The target was a carrier domain-containing protein from Alphaproteobacteria.

Target sequence: MDTYAAATELAYPEISEIFADVFQHAGPLTRGTSPEDVSRWDSLQHIALIRALETTFAVRLSMDEMMEIRSVGDIERVLGRHGV

Starting nanobody, numbered sequentially rather than by an antibody scheme: QVQLQESGGGLVQPGGSLRLSCAASGFSDGIVILSWVRQAPGEGREWVSDIIVVLNMAFYADSVKGRFTIARDNVKNTLYLLMDSLKSDDTAVYYCARKDVELSDGDMTVTEHWGQGTQVTVSS

A model of the two together, with the target as the first chain:
């Protein structure tokens, strides 16, 4: 029941398109969306996710940031640190 | 050159535990993913778990979450699958697989290597 995520779009609406493309996951995302919610989120698609984020937002993610990303909320936090 | 050899399969009772090993050798300039994939008699291959080696970051199929653990010994270059709370429908040949992922500008190339498999039988 987190109405903030449902009542507002994500800080980066591009994330929804990335999830559709990388994971074939259609539908609304919340900051809590994680591999438990996304069945096609395996190792290869994690790398594909990182590439899609780097390309879409023109950033370069460190190893520590790649390990940190386990949810949509983590993605938003990492992108925020890059000033996107 | 890449070489993969599984071991540790066997017969176990339901609720039991088993540890599979995969001796994995060969160097890659790219990202290495080590995987466990299983195939039950008369069925297609089912992905079980994998790990991104450089990140030490593991992922699991829903069917095994909470019961199986993937692990790697960096010194021995050995991949493990620790299987707990085994069920009869875990009966399968378990394969170790390796994906070498090479990233270039706008492209991702994946090369796959497979072991020969080890039989796990869960029987009451």
């Amino acid at each position: 029941m987190d109405t903030y995520a449902a009542a507002t779009e994500l800080a980066y609406p591009e994330i929804s398109e990335i999830f559709a493309d990388v994971f074939q996951h259609a539908g609304p995302l919340t900051r809590g969306t994680s591999p438990e919610d996304v069945s096609r989120w395996d190792s290869l698609q994690h790398i594909a996710l990182i590439r899609a984020l780097e390309t879409t937002f023109a950033v370069r993610l460190s190893m520590d940031e790649m390990m940190e990303i386990r949810s949509v909320g983590d993605i938003e936090r990492v992108l925020g640190r890059h000033g996107v | 050159q890449v070489q993969l050899q599984e071991s540790g399969g066997g017969l176990v009772q339901p609720g039991g535990s088993l540890r599979l090993s995969c001796a994995a050798s060969g160097f890659s300039d790219g990202i290495v993913i080590l995987s466990w994939v299983r195939q039950a008699p008369g069925e297609g291959r089912e992905w079980v778990s994998d790990i991104i080696v450089v990140l030490n970051m593991a992922f699991y199929a829903d069917s095994v979450k909470g019961r199986f653990t993937i692990a790697r010994d960096n010194v021995k270059n050995t991949l493990y699958l620790l299987m707990d709370s085994l069920k009869s429908d875990d009966t399968a040949v378990y394969y170790c697989a390796r994906k070498d992922v090479e990233l270039s500008d706008g492209d991702m190339t994946v090369t796959e290597h497979w072991g020969q498999g080890t039989q796990v039988t869960v029987s009451s």

All structures and binding outcomes here were computed, and none was checked by experiment.

## Step 1: Ile52Val

Relative to the starting design, the first incumbent, Ile52Val weakened the predicted association. In the binder's CDR2, Ile52 rested against target Ser43, His46 and Ile47. Valine, one carbon shorter, no longer reached His46, which may explain the loss.

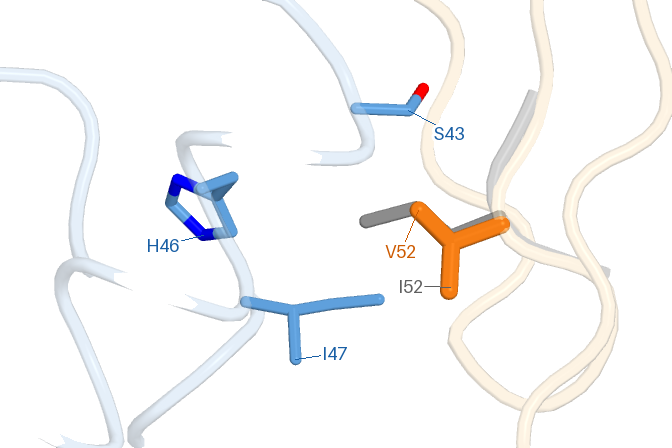
Ile52Val near target Ser43, His46 and Ile47, with the old side chain gray, the new one orange and target residues blue. Throughout, dashed lines are the polar contacts of just the one model drawn; the description keeps to bonds found in a majority of the models.

## Step 2: Phe59Glu

With Phe59Glu, the complex was expected to form far less readily. This CDR2 ring had covered target Pro35, Trp41, Asp42, Ser43 and His46, and the variant could not be placed reliably. Glutamate probably both sacrificed that broad packing and brought a repelling charge near Asp42.

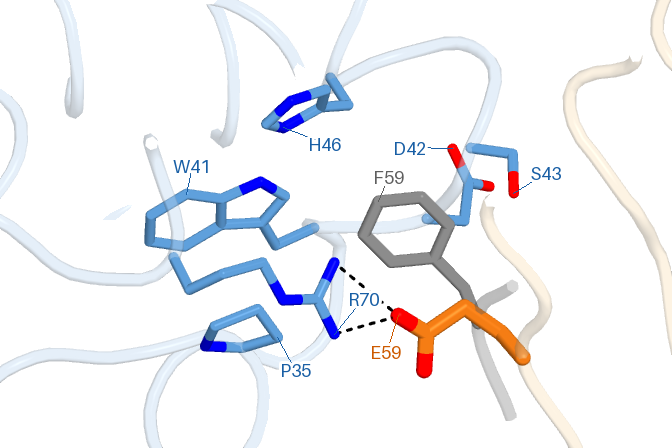
Phe59Glu with target Pro35, Trp41, Asp42, Ser43, His46 and Arg70.

## Step 3: Val101Tyr

The Val101Tyr binder was predicted to bind much more weakly than the incumbent. Val101 in CDR3 only grazed target Leu44. Tyrosine may have been too bulky, but with no dependable model of the complex, the contacts could not settle the cause.

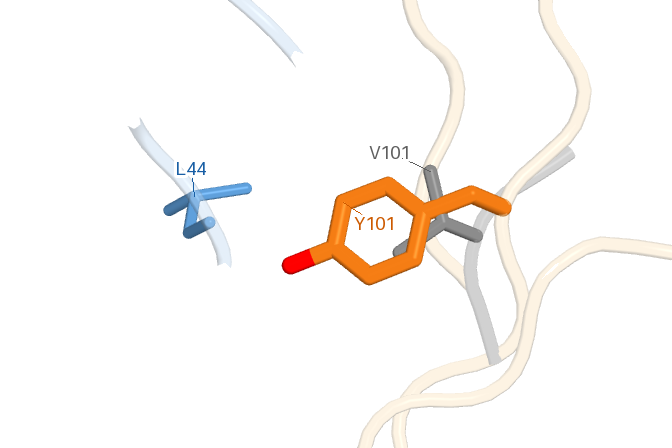
Val101Tyr beside target Leu44.

## Step 4: Ile52Thr

For Ile52Thr, the predicted call was enhanced binding, and it became the incumbent. The binder traded packing against target Ser43, His46 and Ile47 for a hydrogen bond to Ser43. Since the similarly sized valine had hurt, the gain likely came from threonine's hydroxyl finding a polar partner.

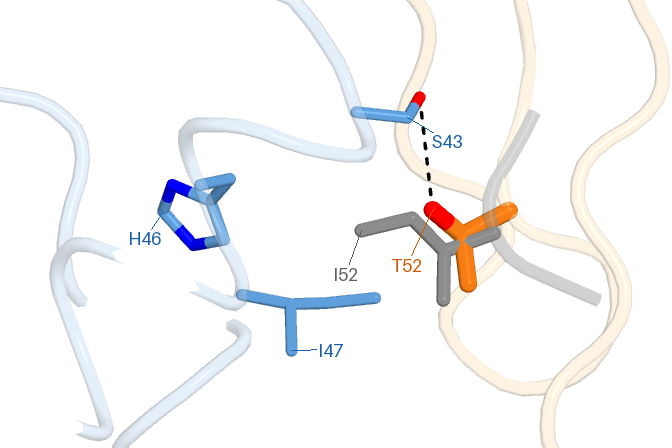
Ile52Thr with target Ser43, His46 and Ile47.

## Step 5: Leu103Phe

Basically, Leu103Phe pushed predicted binding downward. Either side chain at this CDR3 position lay against target Ile47 and Arg51, but a backbone hydrogen bond between binder Asp107 and Arg51 disappeared. The larger ring may have nudged the loop without gaining a new partner.

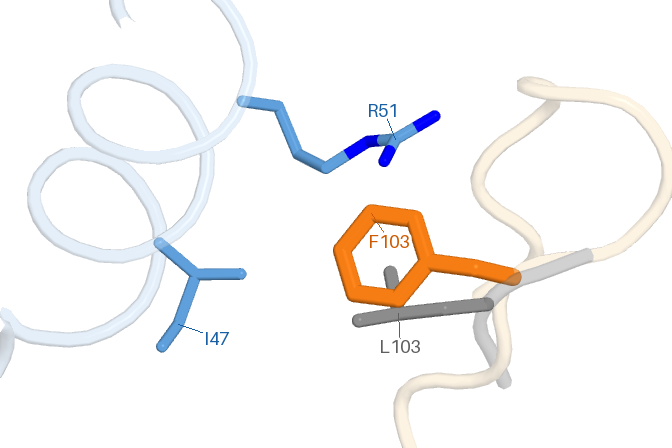
Leu103Phe beside target Ile47 and Arg51.

## Step 6: Leu55Gly

Compared with the incumbent, Leu55Gly weakened the modelled association. Leu55 in CDR2 nestled against target Met63 and Met67, whereas glycine only brushed Met67. Binder Thr52 also lost its bond to target Ser43, and binder Met57 its contact with target Arg70. Nonpolar packing on the methionines apparently helped seat the whole loop.

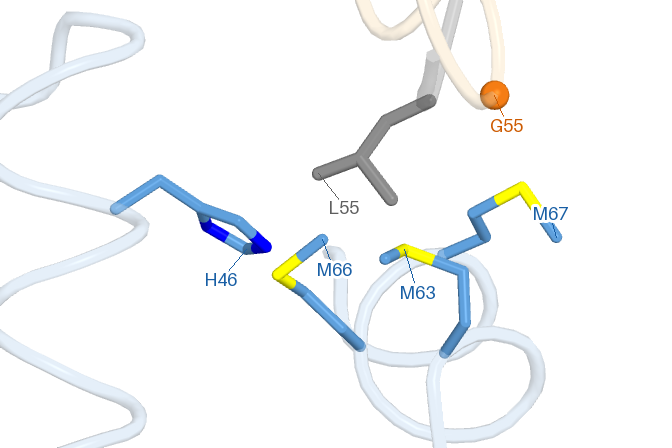
Leu55Gly with target His46, Met63, Met66 and Met67.

## Step 7: Leu55Lys/Val110Ala

After Leu55Lys/Val110Ala, the complex was predicted to form much less readily. Binder Lys55 kept both methionine contacts and added a salt bridge to target Asp64, but Ala110 in CDR3 lost valine's hold on target Leu44. The binder's Thr52 and Met57 again let go of target Ser43 and Arg70. Either change could have been responsible, and the new charge pair did not offset the damage.

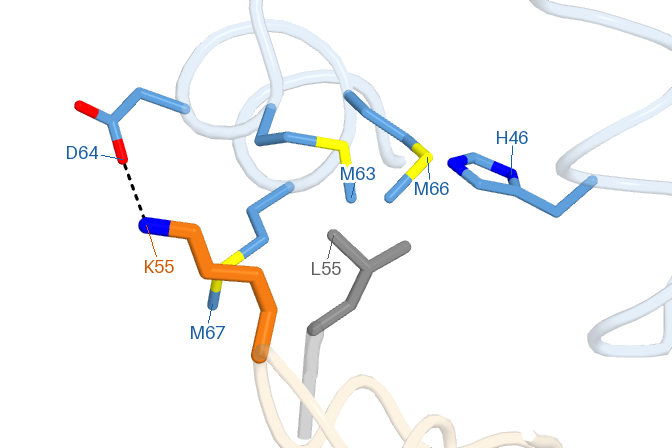
Leu55Lys with target His46, Met63, Asp64, Met66 and Met67.

## Step 8: Ile33Leu

The Ile33Leu variant was computed to bind far more weakly than the incumbent. Ile33 in CDR1 fitted against target Ser43, Leu44 and Ile47, while leucine gave no trustworthy binding arrangement. The two are isomers, so the position of the branch probably mattered more than greasiness alone.

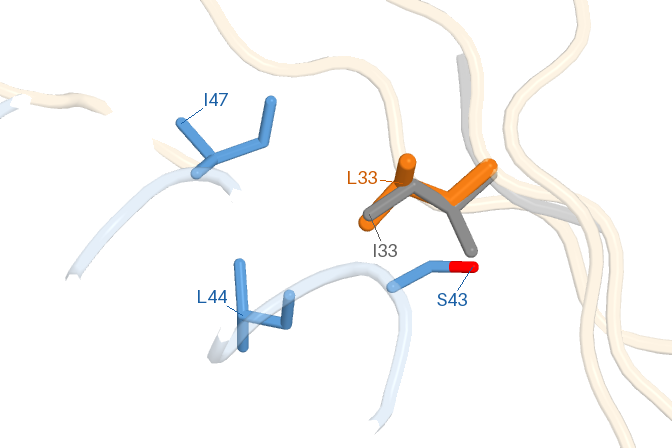
Ile33Leu beside target Ser43, Leu44 and Ile47.

## Step 9: Met57Val

The prediction for Met57Val was reduced binding. Met57 in CDR2 spanned target His46, Met67 and Arg70, and valine kept only the last two. The backbone bond between binder Asp107 and target Arg51 also went. A short, branched side chain seemingly lacked the reach needed here.

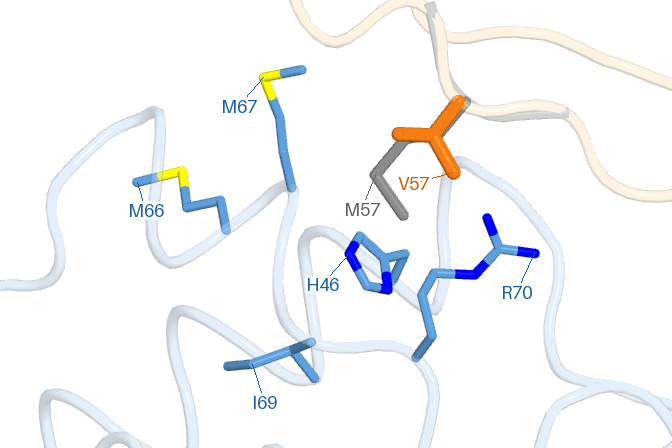
Met57Val with target His46, Met66, Met67, Ile69 and Arg70.

## Step 10: Asp50Leu

Asp50Leu drove predicted binding sharply downward. Although Asp50 in CDR2 sat near the like charge of target Asp42, it hydrogen-bonded to both the backbone and side chain of target Ser43. Leucine's side chain could offer neither bond, and the variant's placement became uncertain. Those bonds were probably worth more than relief from the repulsion.

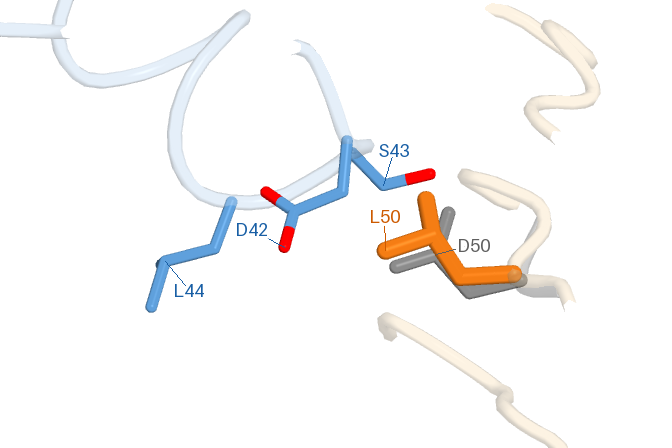
Asp50Leu laid onto the earlier design's pose, with target Asp42, Ser43 and Leu44.

## Step 11: Thr52Ile/Leu55Tyr

Thr52Ile/Leu55Tyr left the predicted association about level with the incumbent, which stayed in place. Binder Ile52 swapped the hydrogen bond for its original packing. Tyr55 left target Met63 and Met67 for His46, Ile50 and Met66, adding a backbone hydrogen bond to Arg70.

Elsewhere, binder Val101 reached target Ile47, while binder Trp47 and Asp50 drew away from target Asp42, and Asp50 lost its bond to the Ser43 backbone. Thr52Ile alone would have restored the poorer starting design, so tyrosine plausibly made up the difference.

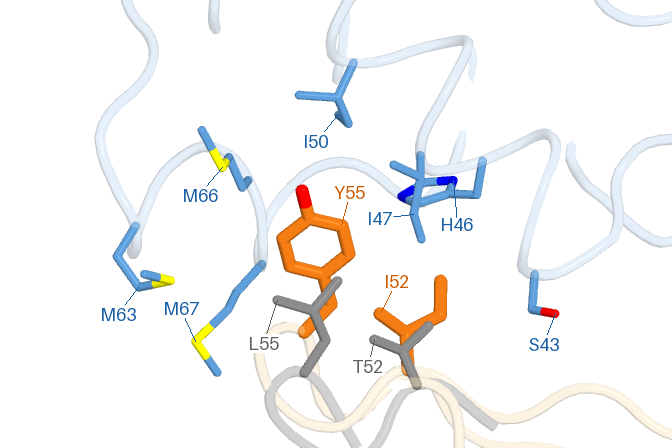
Thr52Ile/Leu55Tyr with target Ser43, His46, Ile47, Ile50, Met63, Met66 and Met67.

## Step 12: Thr52Phe

With Thr52Phe, the complex was expected to form less readily. The ring replaced the hydrogen bond with packing against target Ser43, His46, Ile47 and Met66, and binder Val101 also reached Ile47. However, binder Met57 and Val110 came off target Met67 and Leu44, respectively. The extra bulk may have disturbed the surrounding fit.

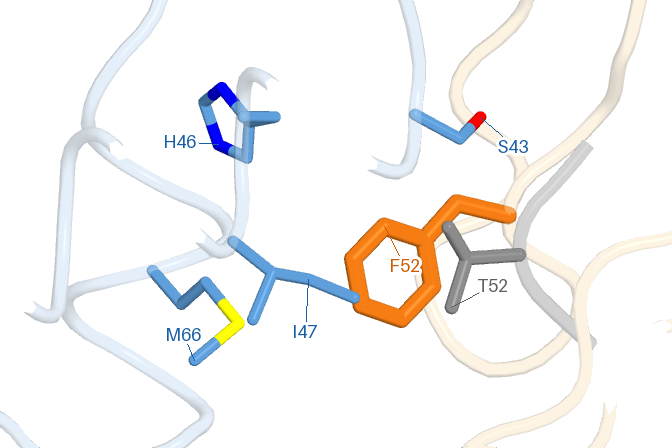
Thr52Phe beside target Ser43, His46, Ile47 and Met66.

## Step 13: Leu55Gly/Ser104Thr

The Leu55Gly/Ser104Thr binder was predicted to bind more weakly than the incumbent. Gly55 again gave up most methionine contact, and binder Thr52 lost its bond to target Ser43, although binder Ala58 and Phe59 picked up target Arg70. In CDR3, Thr104 preserved serine's backbone bond to target Arg51. Glycine had already hurt alone, making it the likelier cause.

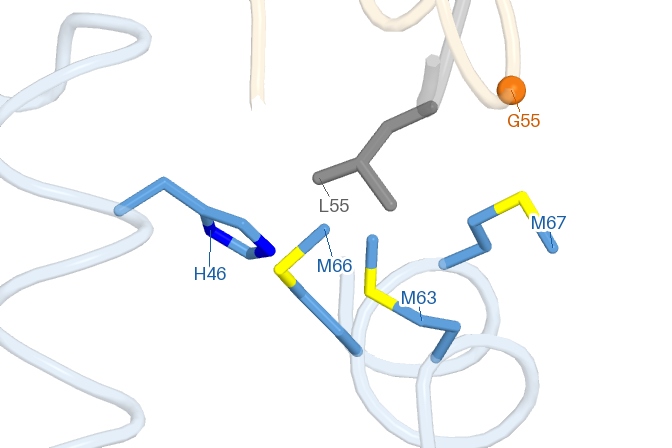
Leu55Gly near target His46, Met63, Met66 and Met67.

## Step 14: Ile31Phe

For Ile31Phe, the computed verdict was enhanced binding, and the change joined Thr52 in the incumbent. Ile31 in CDR1 had touched only target Ile47, whereas phenylalanine bridged Ile47 and Met66. This wider nonpolar coverage apparently outweighed the lost contact between binder Leu103 and target Arg51.

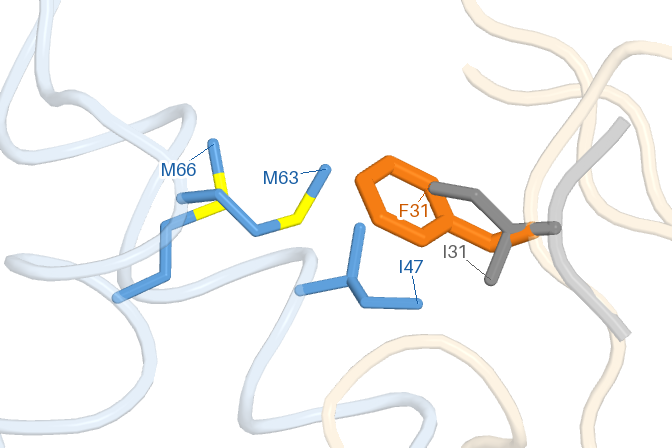
Ile31Phe with target Ile47, Met63 and Met66.

## Step 15: Phe31Glu/Leu103His

Phe31Glu/Leu103His sent predicted binding steeply downward. Both original binder residues had leaned on target Ile47, with Phe31 also covering Met66, and no convincing complex emerged without them. Charged or polar replacements probably suited this greasy patch poorly, though neither change was tried separately.

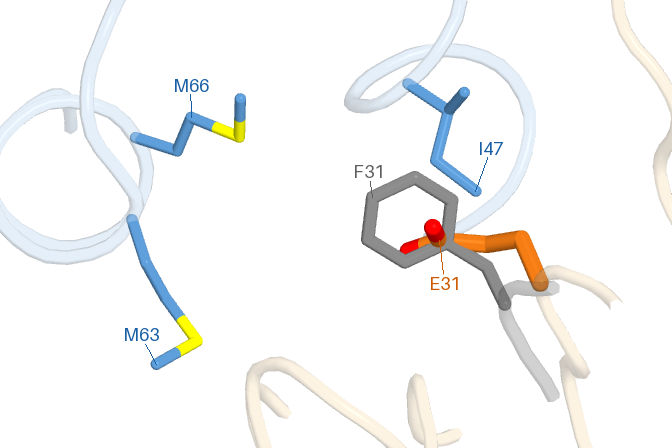
Phe31Glu beside target Ile47, Met63 and Met66.

## Step 16: Thr52Ile/Val110Ile

Relative to the incumbent, Thr52Ile/Val110Ile strengthened the predicted association, and both changes were kept. Binder Ile52 exchanged the hydrogen bond for packing against target Ser43, His46 and Ile47, while Ile110, like valine, met target Leu44. Binder Leu55 gained a backbone bond to target Arg70. Binder Trp47 and Asp50 moved off target Asp42, separating the like charges, and Asp50 lost its bond to the Ser43 backbone.

Threonine had beaten isoleucine in step 4, so either Ile110 more than paid for the reversal or the new surroundings, including Phe31, favored Ile52. No variant separated these possibilities.

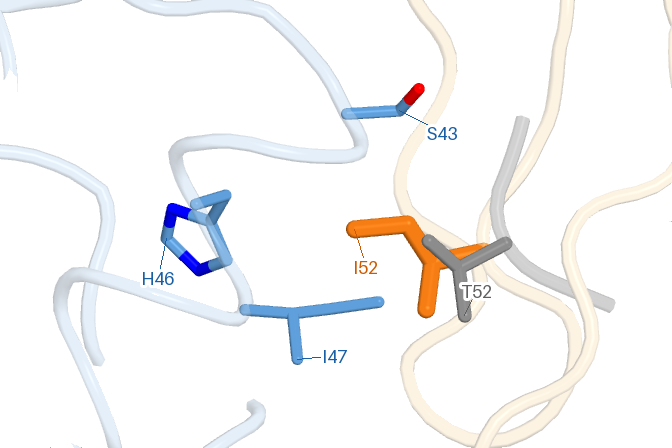
Thr52Ile with target Ser43, His46 and Ile47.

## Step 17: Ile52Leu

After Ile52Leu, the complex was predicted to form less readily. Leucine still lay against target His46 and Ile47, but met Ser43 through a backbone hydrogen bond. Binder Trp47 and Asp50 regained their earlier contacts, including the like-charge approach to target Asp42. Binder Ile33, Leu55 and Val101 lost their respective links to target Ile47, Arg70 and Leu44, suggesting that the altered branching shifted the binder's seating.

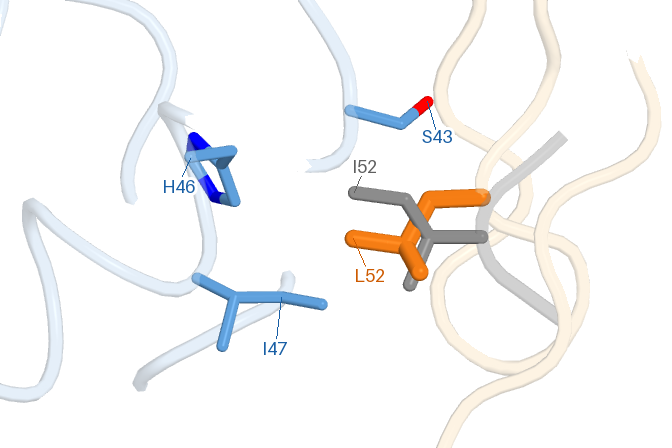
Ile52Leu beside target Ser43, His46 and Ile47.

## The final design and what the target wants

The best design came from step 16 and was predicted to bind far better than the start. With position 52 back at isoleucine, its net changes were Ile31Phe/Val110Ile.

Final sequence: QVQLQESGGGLVQPGGSLRLSCAASGFSDGFVILSWVRQAPGEGREWVSDIIVVLNMAFYADSVKGRFTIARDNVKNTLYLLMDSLKSDDTAVYYCARKDVELSDGDMTITEHWGQGTQVTVSS

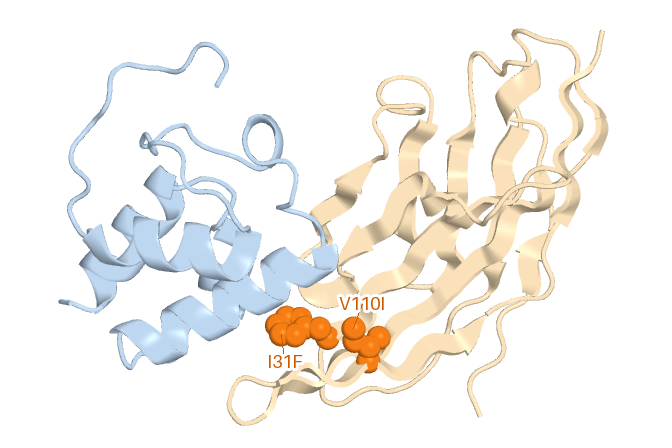
The final complex, with the target pale blue, the binder pale orange and the side chains that differ from the start as orange spheres.

The predictions favored closely fitted nonpolar cover over target Leu44, Ile47, Met63, Met66 and Met67. On the binder, that meant an aromatic ring at 31, isoleucine at 33, leucine at 103 and a long side chain like methionine at 57. Position 55 needed substantial packing from leucine or perhaps tyrosine, while Val101, Met108 and Ile110 gathered around target Leu44.

Near target Ser43, they favored a hydrogen-bonding Asp50 and an aromatic Phe59 on the binder. Position 52 did best with threonine or isoleucine, depending on the accompanying changes, and lost ground with valine, leucine or phenylalanine.

The predictions argued against putting glutamate in place of the binder's interface rings, shortening 55 or 57, and adding aromatic bulk at 101 or 103. Even swapping isoleucine for leucine was costly at both positions tried, so shape appeared to count alongside hydrophobicity.